# Refining a minibinder against an acetyltransferase

A tryptophan on a strand of the target, ribosomal protein S18-alanine N-acetyltransferase from Micrococcales, offers its broad ring to a 74-residue minibinder.

Target: MTADTGPGARDDRTGSVVPGRSGGSGRSVRALADADVPRLVELERELFGAGAWSAAMLRDELAAPGRWYVGVDGDVEGEGAGDDGADAGARADVGGSGSELVAYAGLWFDGDTATVMTLGVARRAQRRGLGGVLLEALVARARELGADALLLEVRVDNDPAIALYRRAGFEVLGRRRRYYQPEDVDAFTMRLVLGPSAATYPGHHG

Starting binder: RRRKFPGRRLNASEFFRFLLERADDIDEAYRELPAHYGEVYREADPEERESVLADYVRNLKMLNNYAAYLAERR

Structure prediction before any mutation:
Amino acid sequence: MTADTGPGARDDRTGSVVPGRSGGSGRSVRALADADVPRLVELERELFGAGAWSAAMLRDELAAPGRWYVGVDGDVEGEGAGDDGADAGARADVGGSGSELVAYAGLWFDGDTATVMTLGVARRAQRRGLGGVLLEALVARARELGADALLLEVRVDNDPAIALYRRAGFEVLGRRRRYYQPEDVDAFTMRLVLGPSAATYPGHHG
Amino acid sequence: RRRKFPGRRLNASEFFRFLLERADDIDEAYRELPAHYGEVYREADPEERESVLADYVRNLKMLNNYAAYLAERR
């Protein structure tokens, strides 16, 4: 369900948007901080391979002006010891430790326009609507900041993400050839228009 | 001295990393950015050109913000 995840999300999410969680029980969106960087590095490597951001880039992004980075915690992955759980998980009770970051996103606002810098959902947490939850959070933040538009890039072969973005009102602005390397995959640039150009000209017919 | 951009278009975060590596000579980035995107634009098909220009504008805004950031920290 994430924009940047090529595999894994396509089948369960075809044609439907999972309703956003409310109430905040274990699925609330929270701000990210330096303490999250080690886990973010793991997620970046899992999701983006050669394109993953380094720990240094993540720290710089979290500290740079105009950035807003958020995430969603989910249950710790304890399935590897499920059937052997009597031995390896003898002391583990409820999922071992509660929660860990499983999805994250960030935007950059330059004073006029916002850009989705990243959006990722751990493979095991995909197909649960978390990409949509994070996208809604980024859109809401961009509107709160007064951005004219929200921009992103997405692989042209990421049909679930493209569908999610189109449902949110994003439209393709253009196509970039051979954008993602080394896979040599094209990208779409997509844009969600948010408003100040229309607000600046509020006439009944424009 | 001449420092090259990486061999492909960069998203805003990757471009910011490129700028961090040039903190001591930000004027070099101001010379290289339009030269690099001029090359990208010339090679782009018509359907790519709006996207190329949007990428250029975004990265130029990032460069401006970073230059202001550096000026405040000196």
């Amino acid at each position: 369900m994430t924009a940047d995840t090529g595999p894994g999300a396509r089948d369960d999410r075809t044609g439907s948007v999972v309703p956003g969680r409310s109430g905040g029980s274990g699925r609330s969106v929270r701000a990210l901080a330096d303490a999250d960087v080690p886990r973010l590095v793991e997620l970046e490597r899992e999701l983006f391979g050669a394109g993953a951001w380094s720990a240094a880039m993540l720290r710089d992004e979290l500290a740079a002006p105009g950035r807003w980075y958020v995430g969603v915690d989910g249950d710790v992955e304890g399935e590897g010891a499920g059937d052997d759980g009597a031995d390896a998980g003898a002391r583990a009770d409820v999922g071992g430790s509660g929660s860990e970051l499983v999805a994250y996103a960030g935007l950059w606002f330059d004073g006029d326009t916002a850009t989705v810098m990243t959006l990722g959902v751990a493979r095991r947490a995909q197909r649960r609507g978390l990409g949509g939850v994070l996208l809604e959070a980024l859109v809401a933040r961009a509107r709160e900041l007064g951005a004219d538009a929200l921009l992103l890039e997405v692989r042209v072969d990421n049909d679930p993400a493209i569908a999610l973005y189109r449902r949110a009102g994003f439209e393709v602005l253009g196509r970039r050839r051979r954008y993602y390397q080394p896979e040599d995959v094209d990208a779409f640039t997509m844009r969600l228009v948010l408003g100040p150009s229309a607000a600046t000209y509020p006439g009944h017919h424009g | 001295r001449r420092r090259k951009f990486p061999g492909r278009r960069l998203n805003a975060s990757e471009f910011f990393r490129f700028l961090l590596e040039r903190a001591d000579d930000i004027d070099e980035a101001y010379r290289e950015l339009p030269a690099h995107y001029g090359e990208v634009y010339r090679e782009a098909d018509p359907e790519e050109r709006e996207s190329v220009l949007a990428d250029y504008v975004r990265n130029l805004k990032m460069l401006n913000n970073y230059a202001a950031y550096l000026a405040e920290r000196r």

Every structure and outcome here is computed, not measured.

## 1. R9L + N11W

In a binder loop, Arg9 lies against target Tyr179 and the like-charged Arg176, while Asn11 grazes the surface. The predicted outcome is no real change in binding. Trp11 meets target Glu153 and Tyr179, but Leu9 loses contact as the binder shifts, so gains may cancel losses. The starting design stays.

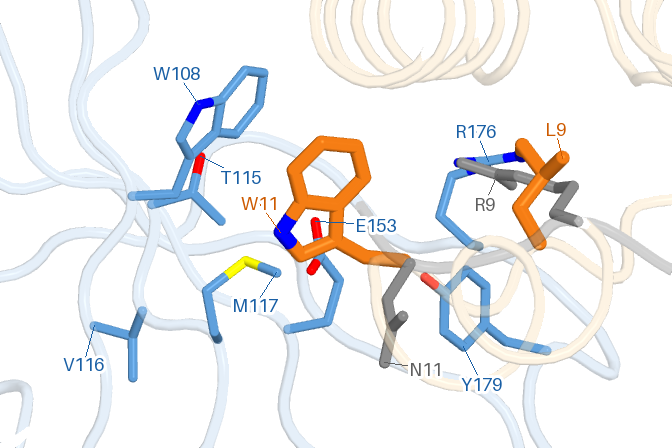
R9L + N11W, with old side chains gray, new ones orange, and target residues including Glu153 and Tyr179 blue. Throughout, dashed lines are the polar contacts of just the one model drawn; only those that persist from model to model count as bonds in the text.

## 2. R9Y + E14R + R58D

Binder Arg58, on helix 3, touches target Trp108 and Thr115 and forms a salt bridge with Glu153. It changes along with the binder's Arg9 and unengaged Glu14. Following these mutations, the modelled complex is less stable. No reliable pose emerges, perhaps because aspartate repels the arginine's former partner.

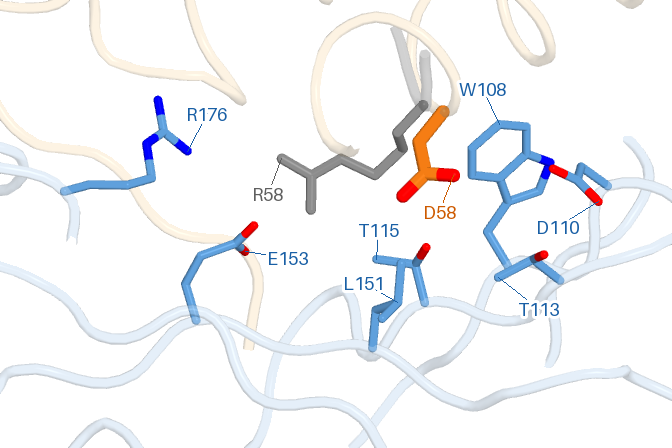
R58D, overlaid on the earlier pose, near target Trp108 and Glu153.

## 3. F16Y + E47Q + E48Q + R58A

Besides Arg58, this replaces binder Phe16, which rests on target Asp60 from helix 1, and peripheral glutamates on helix 3. This variant is predicted to bind worse. Its placement is uncertain, but alanine cannot keep the salt bridge, which may matter.

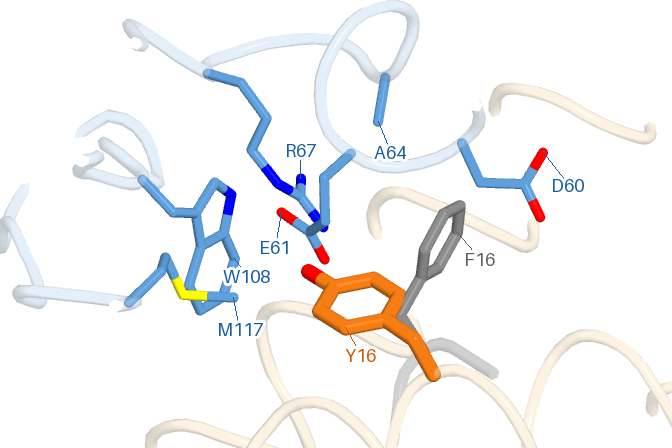
F16Y, overlaid on the earlier pose, near target Asp60 and Glu61.

## 4. E47N + E48D + E50L + R58E

Of these binder helix 3 residues, only Arg58 engages the target firmly. The predicted effect is weaker binding. The new contacts are unresolved, though a charge reversal facing target Glu153 is a plausible cause.

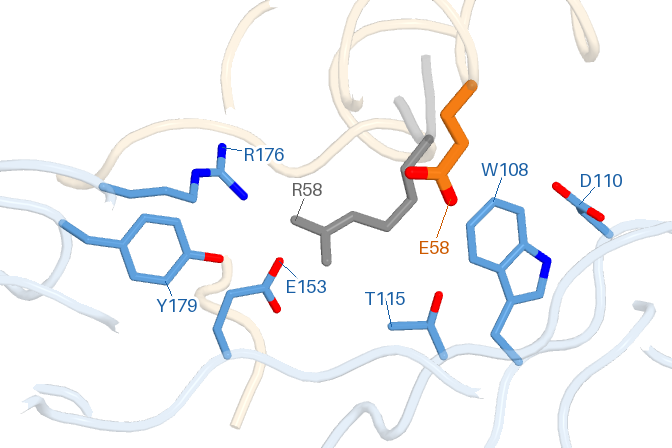
R58E with target Glu153 and Arg176.

## 5. S51H + K61I

On binder helix 3, Ser51 brushes target Arg176, while Lys61 lies on target Trp108 and pairs with Asp110. The computed outcome is a loss of binding. The pose is uncertain, but isoleucine has no charge to offer that aspartate.

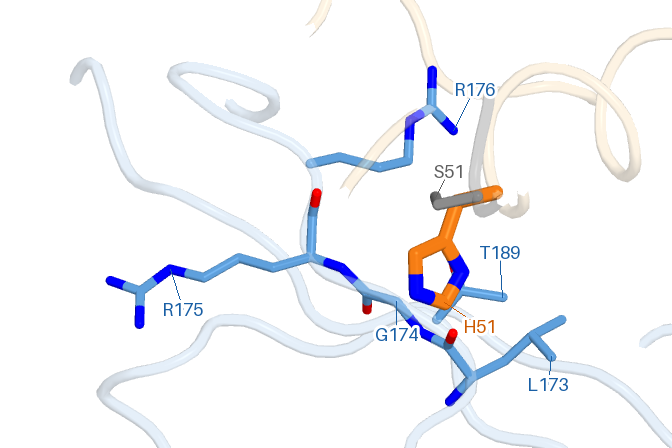
S51H, overlaid on the earlier pose, near target Arg175 and Arg176.

## 6. R17I + E47D + K61W

Binder Arg17 rests on target Met57, Glu47 is free, and Lys61 holds its salt bridge. After these mutations, the predicted complex is less stable. No dependable placement results; aromatic bulk may be a poor substitute for the lysine's charge.

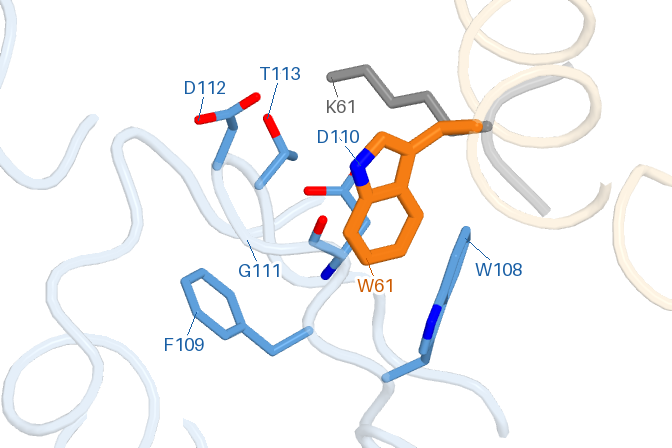
K61W, overlaid on the earlier pose, near target Trp108 and Asp110.

## 7. E48D + R58G

Binder Glu48 only skims target Arg175 and Arg177, whereas Arg58 pairs with target Glu153. Here the variant is expected to bind worse. Its contacts are unclear, but glycine removes the side chain and may also loosen the helix.

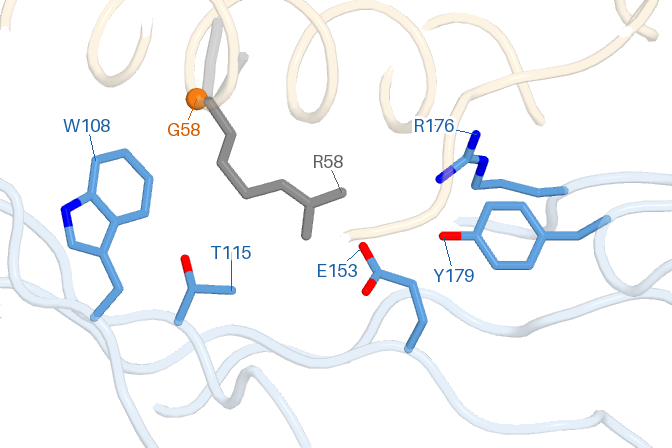
R58G, overlaid on the earlier pose, near target Thr115 and Glu153.

## 8. S13N + L20K + E50Y + R58K

On binder helix 1, Ser13 touches target Trp53 and Leu20 touches target Asp60. Binder Glu50 is free, and position 58 keeps its charge. The expected effect is that binding weakens. With no settled pose, this only hints that charge alone cannot replace arginine, since the other mutations could be responsible.

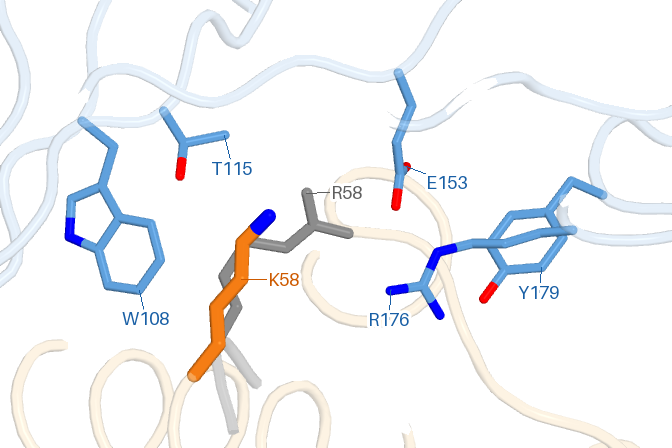
R58K with target Trp108 and Glu153.

## 9. A12G + E47N + A54L + K61R

Binder Ala12 sits on target Met117 and Lys61 pairs with target Asp110; the other positions lack lasting contacts. The predicted outcome is reduced binding. The geometry is too uncertain to explain why, although glycine could fray helix 1. The starting design remains the best design so far.

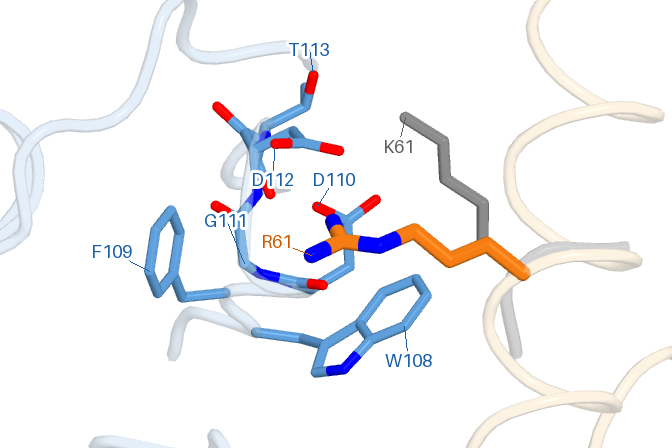
K61R, overlaid on the earlier pose, near target Asp110 and Asp112.

## 10. N11T + S13R + F16L + Y69W

Binder Asn11 is barely engaged, while Ser13, Phe16 and helix 3's Tyr69 touch target Trp53, Asp60 and Pro65, respectively. Following these mutations, the modelled complex is far more stable.

Arg13 forms a salt bridge with target Glu44, lies against Phe48 and Trp53, and hydrogen-bonds to Thr118 and the Gly51 backbone. Its own backbone bonds to target Trp53. Arginine seems suited here because its long stem can cover aromatic rings while its tip reaches polar partners.

Thr11 meets target Glu153 and Tyr180, Leu16 fits against target Trp53, Glu61 and Met117, and Trp69 spreads over target Asp60, Ala63, Ala64 and Pro65. No mutation can be credited alone, and all carry forward.

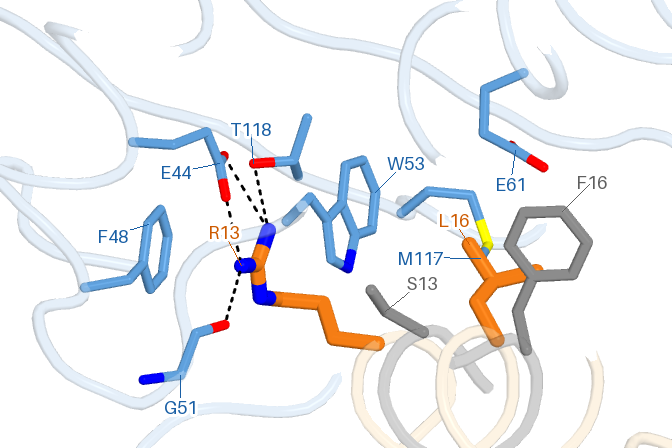
S13R + F16L, with the old binder overlaid on the new pose, near target Glu44, Phe48 and Trp53.

## 11. G7K + T11S + D45E

Among these binder loop residues, Thr11 contacts target Glu153 and Tyr180, while Gly7 and Asp45 hardly reach the target. This variant is predicted to bind worse than the best design so far. Ser11 touches target Tyr179 instead, and binder Arg13 loses its backbone bond to target Trp53. Threonine's methyl group may help position the start of helix 1.

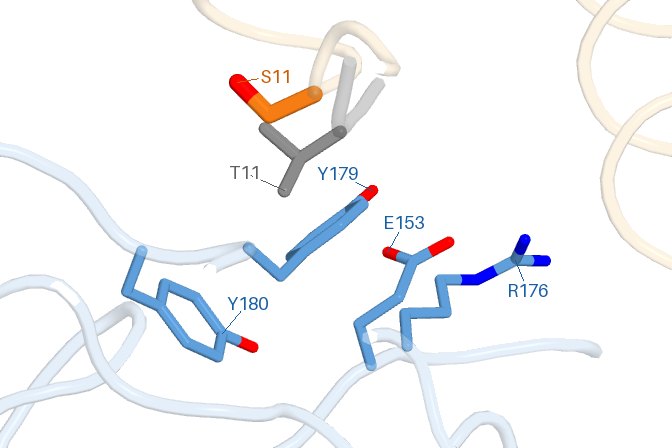
T11S with target Glu153, Tyr179 and Tyr180.

## 12. L10V + R13Y + R58Y

Binder Leu10 grazes target Arg176, and the arginines pair with target Glu44 and Glu153. The predicted effect is much weaker binding. No trustworthy pose appears, plausibly because neutral tyrosines can maintain neither salt bridge.

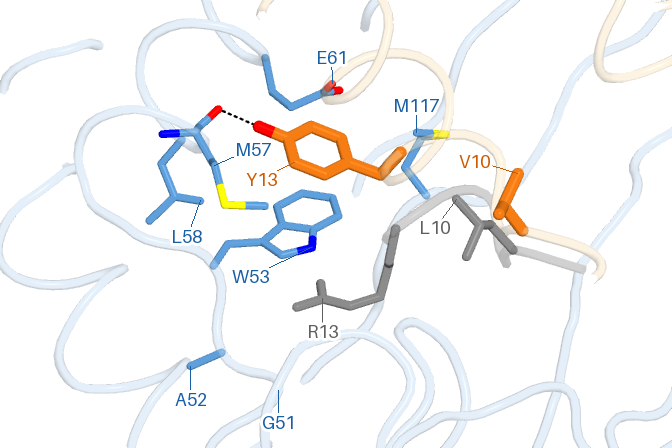
L10V + R13Y with target Trp53 and Met57.

## 13. A12I + R13Y + E14T + R73P

Flanking binder Arg13, Ala12 touches target Met117 and Glu153, and Glu14 hydrogen-bonds to target Gln181. Binder Arg73 pairs with target Asp60. The computed outcome is a large loss of binding. The binder docks differently, with Tyr13 on target Met57 and Glu61, and with Ile12 and Pro73 disengaged. Losing Arg13's network is a likely contributor, and proline may disturb the end of helix 3.

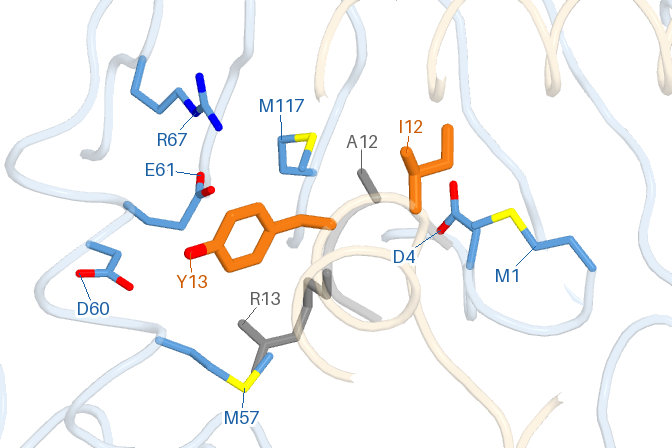
A12I + R13Y, with the old binder overlaid on the new pose, near target Met57 and Glu61.

## 14. E14I + L20H + M62Y

Binder Glu14 bonds to target Gln181, Leu20 rests on target Met57, and helix 3's Met62 lies on target Trp108. Following these mutations, the predicted complex is more stable.

The pose shifts, and Tyr62 hydrogen-bonds to target Glu61 and Arg67 while contacting Trp108 and Met117. A ring tipped with a hydroxyl probably suits this partly greasy, partly charged patch. His20 touches target Ala56 and Met57, and Ile14 is free. The whole set carries forward.

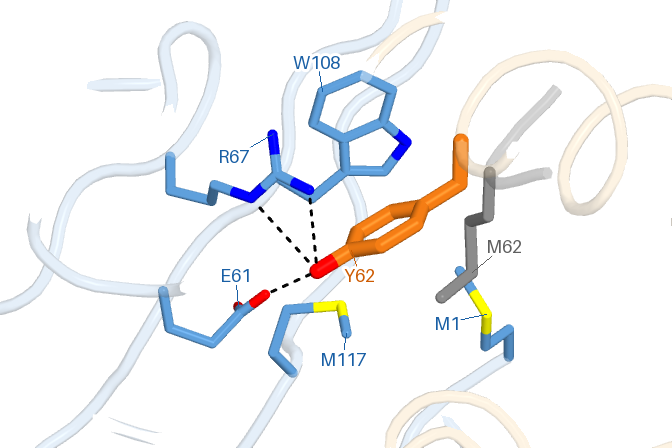
M62Y with target Glu61, Arg67 and Trp108.

## 15. A12P + A54F

Binder Ala12 touches target Met117, while Ala54 on helix 3 has no regular partner. Here the variant is expected to bind better. Pro12 keeps its contact, Phe54 reaches target Leu151, and in the shifted pose binder Arg17 bonds to the backbone of target Ala50. Proline may steady the first turn of helix 1 while phenylalanine adds hydrophobic contact. Both join the best design so far.

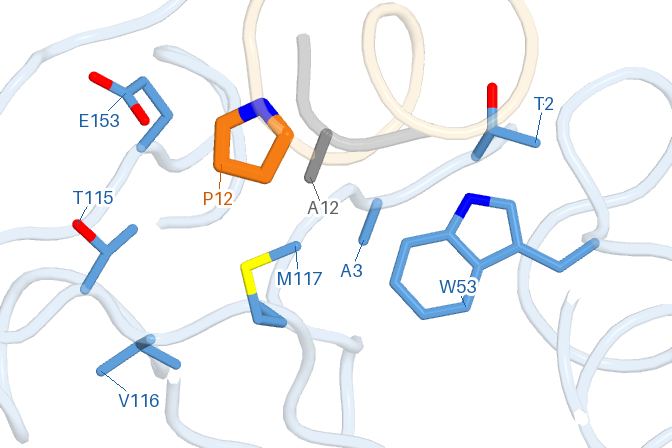
A12P with target Trp53 and Met117.

## 16. R13E + D55E + R58I

Binder Arg13 and Arg58 pair with target Glu44 and Glu153, while Asp55 skims target Arg176. The expected effect is that binding gets much weaker. The pose is unresolved, but removing both positive charges and adding a negative one probably conflicts with these acidic partners.

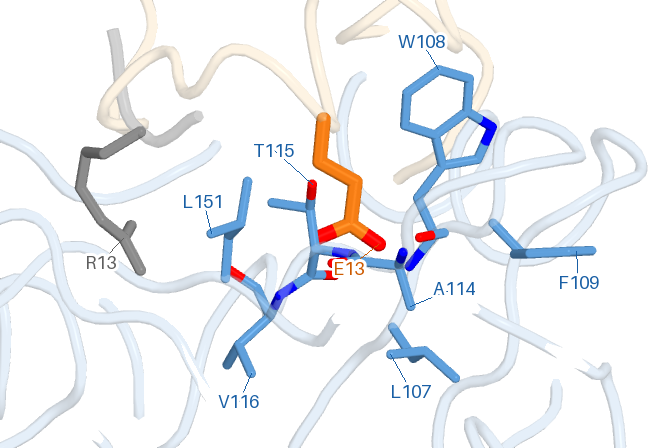
R13E, overlaid on the earlier pose, with target Trp108 and Thr115.

## 17. L16F + Y62M

Both mutations restore starting residues. Binder Leu16 touches target Trp53, Met57 and Glu61, and Tyr62 bonds to target Glu61 and Arg67. The predicted outcome is a loss of binding. Phe16 keeps leucine's partners, whereas Met62 loses the hydrogen bonds, making it the likelier cause, though it is not tested alone.

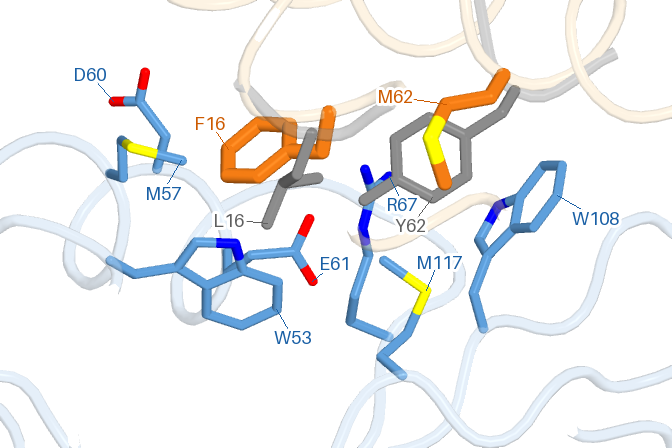
L16F + Y62M with target Trp53, Glu61 and Arg67.

## What the target wants

The best design overall is variant 15, predicted to bind far better than the start: RRRKFPGRRLTPRIFLRFLHERADDIDEAYRELPAHYGEVYREADPEERESVLFDYVRNLKYLNNYAAWLAERR

It carries N11T + A12P + S13R + E14I + F16L + L20H + A54F + M62Y + Y69W.

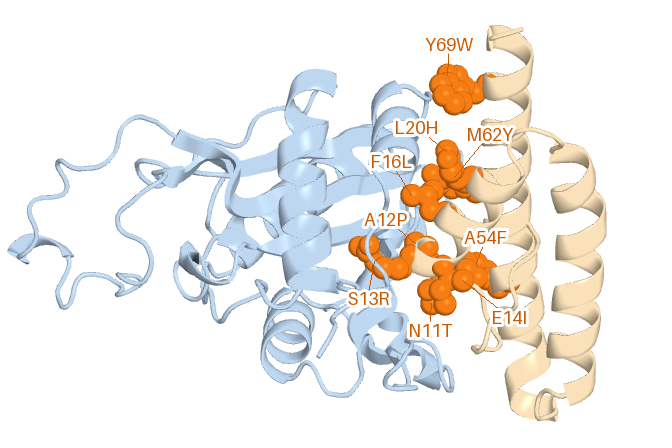
The final complex, with the target pale blue, the binder pale orange and mutated side chains as orange spheres.

Because mutations come in groups, preferences at single positions are inferences. On binder helix 1, the predictions favor arginine at 13, reaching target Glu44 across Phe48 and Trp53. Threonine at 11, proline at 12 and leucine at 16 provide compact packing around it, with histidine at 20 further along.

On helix 3, they favor keeping Arg58 for target Glu153 and Lys61 for target Asp110 and Asp112. Aromatics extend this face: Phe54 on target Leu151, Tyr62 combining packing on target Trp108 with hydrogen bonds, and Trp69 over the target's Ala63 to Pro65 stretch.

The predictions discourage replacing binder Arg13, Arg58 or Lys61, whose partners are acidic. Even variants that preserve the charge at 58 or 61 with a different side chain fare worse.